# Side-chain replacements in a minibinder against an acyltransferase domain protein

The target was the UDP N-acetylglucosamine O-acyltransferase C-terminal domain-containing protein from Pseudomonadota.

Target sequence: MECRLSNKIHPTAIVSGQAQLGESNVVGPYVVIEDNVQIGNENSLLTGTVLKNGVKMGDANTVHEYAVIGGAPQDVGFNSTTLSYVTIGDRNTLREYVTVHRASKAEAMTRLGDRNYLMTQVHVAHDCLLGDQVTIAPGTGLGGFVHVADRAFISGGVMVHQFVHIGTLAMIGGNAKITQDVLPYMLIDGVPGTARGLNLVGLRRAGFSRSDLQALKKAYQLIHRSSRPLQAILDELRGMDSPYALHLAEFIASSNRSFHRDKQH

Starting binder sequence: GVENVDPNLVEYLIEVLREKFGEFVSDPEEVLFVLYFLMDDDEQRPEFSGEDKKAVMELARQMEKYTDNPEIKDMAKEMLS

This is the structural model for those sequences.
């Protein structure tokens, strides 16, 4: 028996007796919470929200009208009896009509961290990993196995191809087509996606010092504007005595996937 | 203060940043901040027209004179040197 006496549950909501709810949650009209769902404390589930089997959510999240969390992967070969999950941390806001699909393999999870803001009609496909403080604007879709690192900002109407990794503090412009990795700290926009420079405004607002930005500017030139072999570029990034240039080197070295480059590469 | 910077100049450069570089800024000091990094001597920027470059230098002159922000003033001085 879940502790429902401390929660405010609308009479029209359908809450499984096998769901586990913490305290002080608000469950709005026509909300559906299926079996094997766990939510913590102080969450708000607004009208028509559906939490499907396998959703595990922390505290203080707001899930807006008609969002569907935990739906099956959009793969015709997916066995519907597969026990897989969506995990969501704390203080996230999921706006109207957001969809987040559970992972494609048994015991695997689609994961959202903390303080993310997903605007209306955002789609998070199976097996995605989102960090913290990610913002995704309306209508953007993430393909399966997409990784979005902390504090990335993805504008509206973007389509992100499966398996793409988007680095920390990246900024993606509206209606961009993202088919390759997006390096940390970069501004990408257009069709095809093209690096335009650093996310200068986002980096300044994140507290990067003038010397940090100067190091990143040099890193940008090495990566996008030189004709040097990749290993030489990585060695130089590692030698810059900048933790951010080092992070760029590690991001590039950790993957065989290509990344979006500027036009002058 | 920064309220003495020519608003037409600022608006022109806001448009340049939005249209040519995908930057959405409206705060005049952030405009100078972004332009400082885009106008790096180590990089050729064909997106900037001669008119754009003149406007950038004029913003730097006015920011050096009017801003109360020490970081922005120092950046403006550097752009002019």
């Amino acid at each position: 028996m879940e502790c429902r006496l401390s929660n405010k549950i609308h009479p029209t909501a359908i809450v499984s007796g096998q769901a586990q709810l913490g305290e002080s949650n608000v469950v709005g009209p026509y909300v559906v919470i299926e079996d094997n769902v766990q939510i913590g404390n102080e969450n708000s589930l607004l009208t028509g929200t559906v939490l499907k089997n396998g959703v595990k959510m922390g505290d203080a999240n707001t899930v807006h009208e008609y969002a569907v969390i935990g739906g099956a992967p959009q793969d015709v070969g997916f066995n519907s009896t597969t026990l897989s999950y969506v995990t969501i941390g704390d203080r996230n806001t999921l706006r109207e009509y957001v969809t987040v699909h559970r992972a494609s393999k048994a015991e695997a999870m689609t994961r959202l961290g903390d303080r993310n803001y997903l605007m209306t009609q955002v789609h998070v496909a199976h097996d995605c990993l989102l960090g913290d403080q990610v913002t995704i604007a309306p209508g953007t879709g993430l393909g399966g196995f997409v990784h979005v690192a902390d504090r990335a900002f993805i504008s509206g109407g973007v389509m992100v191809h499966q398996f793409v990794h988007i680095g920390t503090l990246a900024m993606i412009g509206g209606n961009a087509k993202i088919t390759q990795d997006v390096l940390p700290y970069m501004l990408i926009d257009g069709v095809p996606g093209t690096a335009r420079g650093l996310n200068l405004v986002g980096l300044r607002r994140a507290g990067f010092s003038r010397s940090d930005l100067q190091a990143l500017k040099k890193a940008y030139q090495l990566i996008h504007r030189s004709s040097r072999p990749l290993q030489a570029i990585l060695d130089e990034l590692r030698g810059m005595d900048s933790p951010y240039a080092l992070h760029l080197a590690e991001f590039i070295a950790s993957s065989n996937r290509s990344f979006h480059r500027d036009k002058q590469h | 203060g920064v309220e003495n910077v020519d608003p037409n100049l600022v608006e022109y450069l806001i448009e340049v940043l939005r249209e040519k570089f995908g930057e959405f800024v409206s705060d005049p000091e952030e405009v100078l901040f972004v332009l400082y990094f885009l106008m790096d001597d180590d990089e050729q920027r064909p997106e900037f027209s001669g008119e754009d470059k003149k406007a950038v230098m004029e913003l730097a002159r006015q920011m050096e004179k009017y801003t109360d922000n020490p970081e922005i003033k120092d950046m403006a001085k550097e752009m002019l040197s």

All structures and binding effects here were computed rather than measured, and may be mistaken.

## Round 1: F33Y

When F33Y was modeled, the stability of the complex was essentially unaffected. Phe33, on the binder's second helix, lay against the target's Arg204 and Leu213, and tyrosine did the same. The ring apparently did the work, with the hydroxyl tolerated but adding little. The starting design remained the parent, the best design so far and the basis for the next variant.

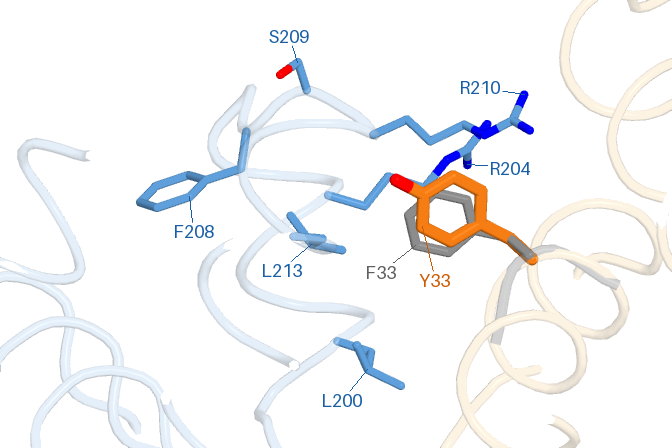
F33Y, with the old side chain in gray, the new one in orange and target residues, including Arg204 and Leu213, in blue. The close-ups each come from a single predicted structure, whose polar contacts are dashed; the text follows the consensus of the predictions, so the two can differ.

## Round 2: L38V+R45K

Two replacements were made together, L38V+R45K, and the predicted outcome for binding was no real change. On the second helix, the shorter Val38 only grazed the target's Leu200, where Leu38 had rested. In the following loop, Arg45 had sat near the like charge of the target's Arg225, whereas Lys45 had no lasting contact.

Hydrogen bonds also appeared from the binder's Asp40 backbone to target Lys217, and from its Gln44 to the backbone of target Arg196. Small gains and losses may have canceled, and the parent was kept.

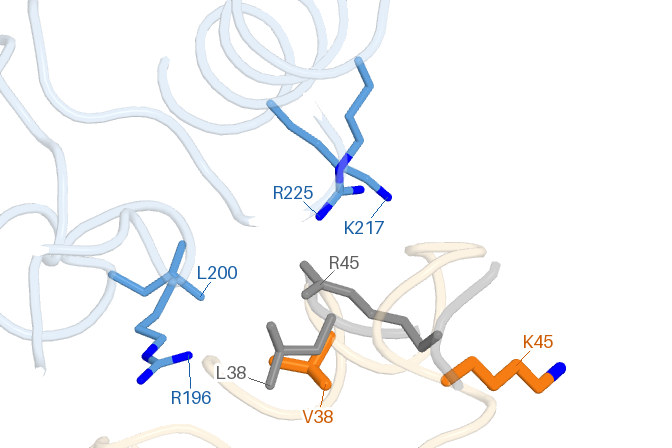
L38V+R45K, shown with target residues Arg196, Leu200, Lys217 and Arg225.

## Round 3: E43Q+E78L

The modeled complex suggested that E43Q+E78L, versus the parent, left binding about the same. The binder's loop residue Glu43 had formed a salt bridge with target Arg225, and Glu78, on its fourth helix, another with target Arg210. Both were lost, with Gln43 merely brushing target Gln264 and Leu78 brushing Arg210. The binder's Tyr36 also traded its hydrogen bond to Arg210 for packing.

These salt bridges seemed dispensable, as ion pairs often are when water competes for them. Neither replacement was carried forward.

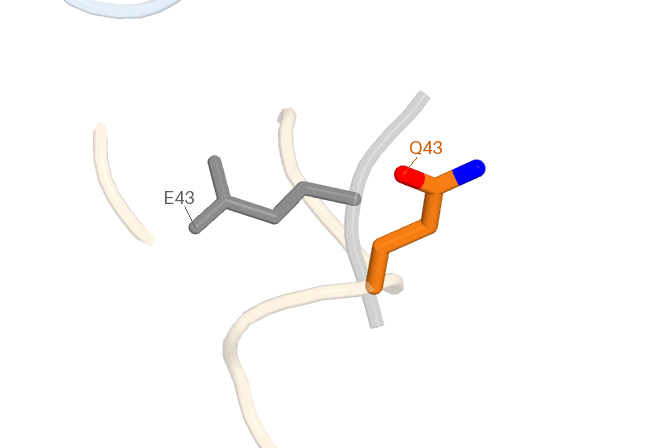
E43Q, with the old binder superimposed on the new pose and no target residue near enough to draw.

## Round 4: F33R

For F33R, predicted binding was far lower. Phenylalanine had nestled against the target's Arg204 and Leu213, but the arginine variant could not be placed reliably, so there were no new contacts to read. The likely trouble was the loss of a nonpolar ring combined with a new positive charge beside Arg204. The parent stood.

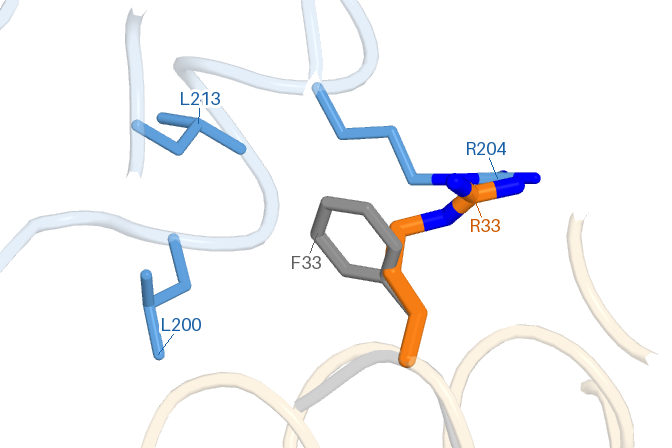
F33R, overlaid on the parent's pose, with target residues Leu200, Arg204 and Leu213.

## Round 5: F37D

The F37D variant was assessed next, and its predicted binding was far weaker than the parent's. Phe37, one helical turn beyond Phe33 on the binder, had lain across the target's Leu200, Leu213 and Gln214. With aspartate, no dependable binding arrangement emerged. A short, charged side chain covers leucines poorly and is costly to strip of water, which probably explained the loss. Phe37 was retained.

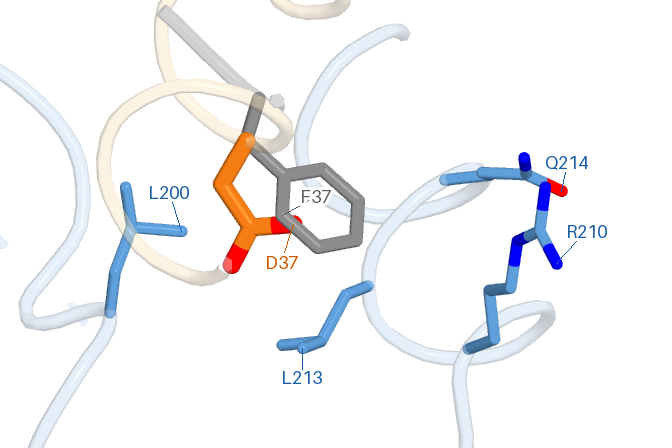
F37D, overlaid on the parent's pose, with target residues Leu200, Arg210, Leu213 and Gln214.

## Round 6: V25L

Upon V25L, the complex was predicted to form about as readily as before. Val25, in the loop ahead of the binder's second helix, leaned on the target's Val201, and leucine kept that contact without finding another. Extra aliphatic bulk seemed to offer nothing here, and the parent was unchanged.

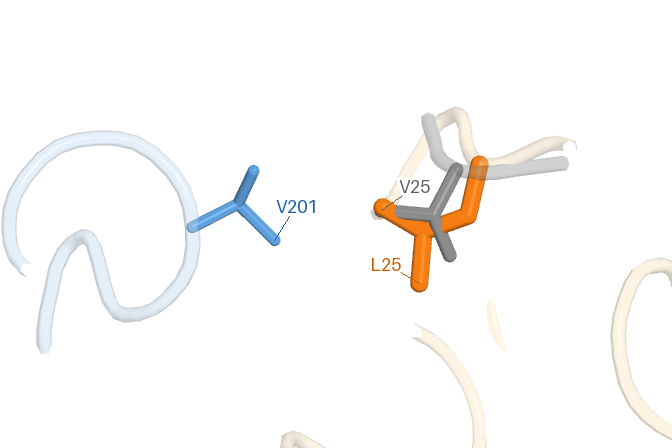
V25L, shown with the target's Val201.

## Round 7: D40E+E71F

When D40E+E71F was modeled, the complex was greatly destabilized. In the parent, Asp40 at the end of the second helix only skimmed target Lys217, and Glu71 on the fourth helix hardly reached target Arg204 and Arg210. The variant had no trustworthy placement.

Such light contacts did not explain so large a loss. Removing an acid near two arginines may have mattered, but neither replacement was tested alone. Both were dropped.

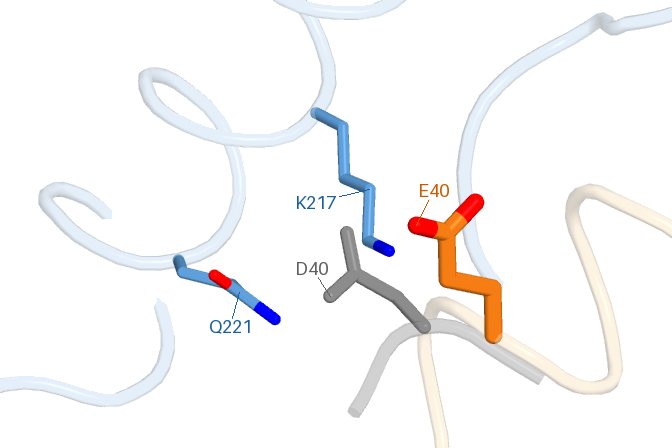
D40E, shown with target residues Lys217 and Gln221.

## Round 8: E23L

A single replacement was made, E23L, and the predicted outcome for binding was an improvement. The binder's loop residue Glu23 had hovered at the edge of a nonpolar patch formed by the target's Leu187, Leu198, Leu200 and Val201. Leucine settled onto Leu187 and Val201.

A carboxylate had no partner among those side chains, whereas leucine could shield them from water, a plausible source of the gain. The E23L variant became the parent.

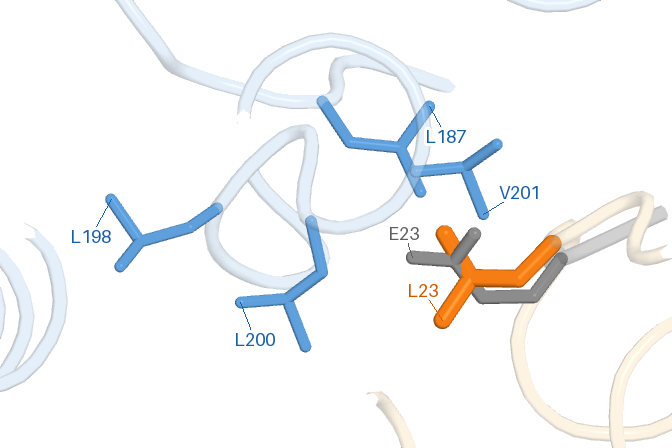
E23L, shown with target residues Leu187, Leu198, Leu200 and Val201.

## Round 9: Y66E

The modeled complex suggested that Y66E, versus the new parent, did not appreciably change binding. Position 66 lay on the binder's third helix, where neither tyrosine nor glutamate held any persistent contact with the target. That presumably explained why so different a side chain mattered so little. The parent kept Tyr66.

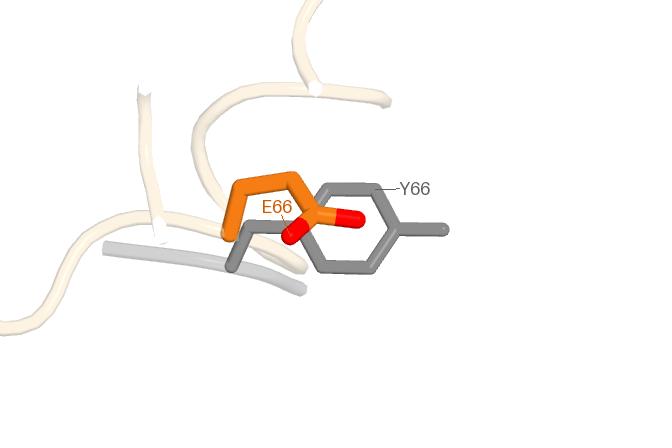
Y66E, with no target residue close enough to be drawn.

## Round 10: E43Q

For E43Q on its own, predicted binding was steady. In this parent, Glu43 lay against target Gln221, hydrogen-bonded to it and formed a salt bridge with target Arg225. Gln43 kept only a glancing contact with Arg225, but the binder's nearby Asp41 picked up a salt bridge to that arginine.

As in round 3, the charge at position 43 appeared optional, here perhaps because a neighbor could stand in. The replacement was not adopted.

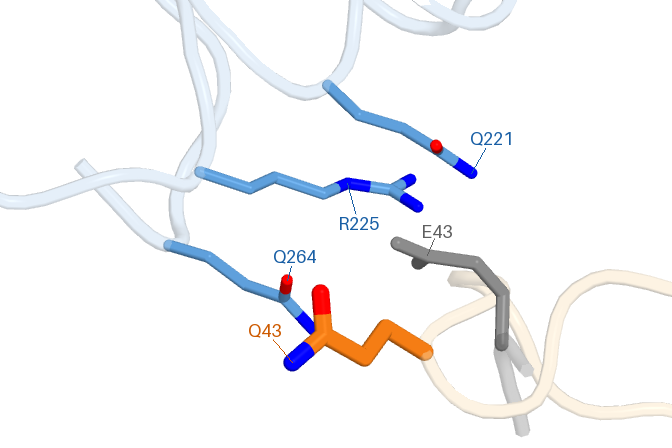
E43Q, shown with target residues Gln221, Arg225 and Gln264.

## Round 11: F33E

The variant assessed here was F33E, and its predicted binding was weaker than the parent's. Glu33 still lay along the target's Arg204 and added a salt bridge to it, but the ring's contact with target Leu213 was gone. Contacts shifted further along the binder too: the backbone hydrogen bond to target Lys217 passed from Phe37 to Asp40, and Gln44 reached the backbone of target Arg196.

The ion pair apparently could not repay the lost nonpolar contact. Charge complementarity may explain why glutamate fared less badly than arginine had in the earlier parent, but only tyrosine had matched phenylalanine. Phe33 stayed.

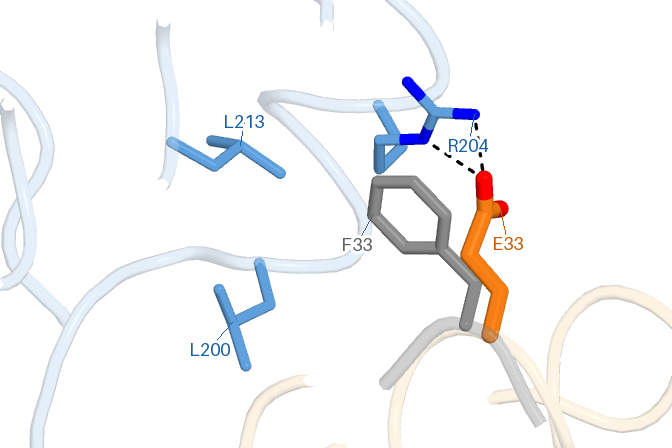
F33E, shown with target residues Leu200, Arg204 and Leu213.

## Round 12: E30D+F33E

Upon E30D+F33E, the complex was predicted to form far less readily. On the parent's second helix, Glu30 had formed salt bridges with target Arg204 and Arg205, next to where Phe33 met Arg204 and Leu213. The variant's position on the target was too uncertain to interpret.

Since F33E alone had cost less, E30D seemed to add to the damage, at least with the ring absent. Aspartate keeps the charge but is one methylene shorter, and may have reached the arginines poorly. The pair was discarded.

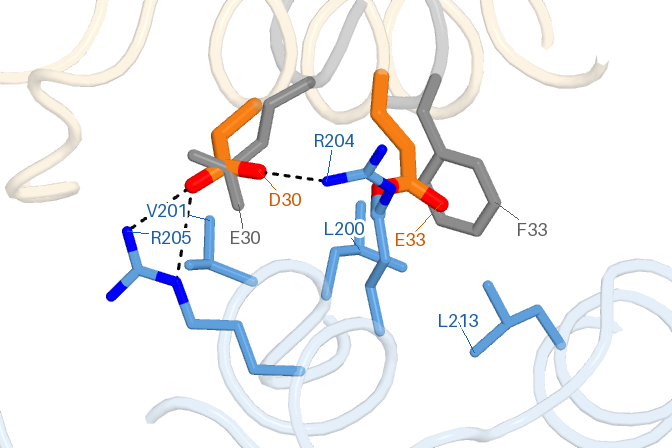
E30D+F33E, shown with target residues Leu200, Val201, Arg204, Arg205 and Leu213.

## Round 13: Y36E+M75L

When Y36E+M75L was modeled, the complex was strongly destabilized. Tyr36 on the binder's second helix and Met75 on its fourth had both pressed against the target's Arg210. Glu36 formed a salt bridge with it instead, while Leu75 scarcely reached it. The binder's Phe37 left Arg210 and gained contact with target Lys217 and Leu198, and its Val25 took over from Leu23 on target Val201.

Arginine offers a flat head and an aliphatic stem to pack against, and losing that packing may have shifted the whole interface. The two replacements could not be judged separately, and neither was kept.

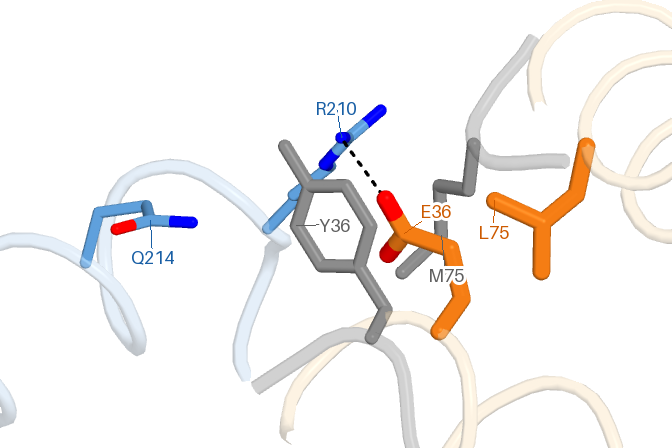
Y36E+M75L, shown with target residues Arg210 and Gln214.

## Round 14: V25P+Y66E

The binder received V25P+Y66E, and the predicted outcome for binding was a large improvement. In this parent, Val25 had only grazed the target's Val201 and Arg205, whereas Pro25 sat against Val201. Position 66 again had no stable contact.

Around the proline, the binder's Phe24 came to rest on target Met171, its Ser26 hydrogen-bonded to target Arg205, and its Glu29 paired with target Arg204. Further along, the binder lost the Phe37 backbone hydrogen bond and the Asp40 packing with target Lys217, as well as the Glu43 salt bridge to target Arg225.

Because Y66E alone had been neutral in the same parent, V25P was the likely cause, although a joint effect was not excluded. Leucine had brought no gain at position 25 earlier, so proline probably acted by restricting the backbone and presenting the loop to the target. Both replacements were carried forward.

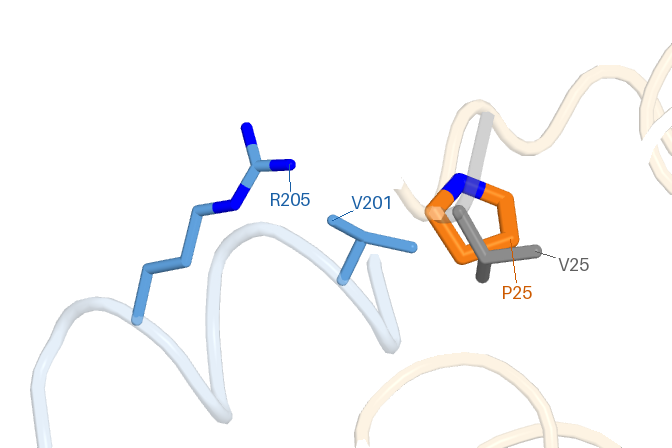
V25P, shown with target residues Val201 and Arg205.

## The resulting design: E23L+V25P+Y66E

The best design of the series carried E23L+V25P+Y66E. It was predicted to bind far better than the starting design, with a confidently modeled interface.

Final binder sequence: GVENVDPNLVEYLIEVLREKFGLFPSDPEEVLFVLYFLMDDDEQRPEFSGEDKKAVMELARQMEKETDNPEIKDMAKEMLS

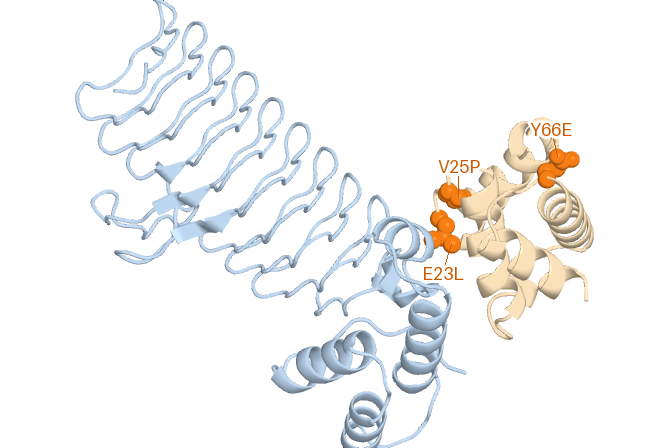
The whole final complex, with the target in pale blue, the binder in pale orange and the side chains that differ from the start as orange spheres.

## What this target wanted from a binder

The predictions favored aromatic side chains at binder positions 33 and 37, covering the target's Leu200 and Leu213 and lying along Arg204 and Arg210. Phenylalanine or tyrosine served at 33. In the preceding loop, they favored leucine at 23 and proline at 25, against the nonpolar surface around target Leu187 and Val201. The binder's Tyr36 and Met75, both on target Arg210, were best kept as a pair.

Around this core, the favored design set acids against the target's basic residues: Glu29 and Glu71 with Arg204, Glu30 with Arg205, Asp40 with Lys217, Asp41 with Arg225, and Asp74 with Arg210. The binder's charges at 43 and 78 seemed expendable, and position 66 mattered little by itself.

The predictions argued against shortening Glu30, and against the pairs D40E+E71F and Y36E+M75L, though all of these were seen only in combination. They argued most directly against putting a charged residue in place of the ring at 33 or 37, even where it gained a salt bridge.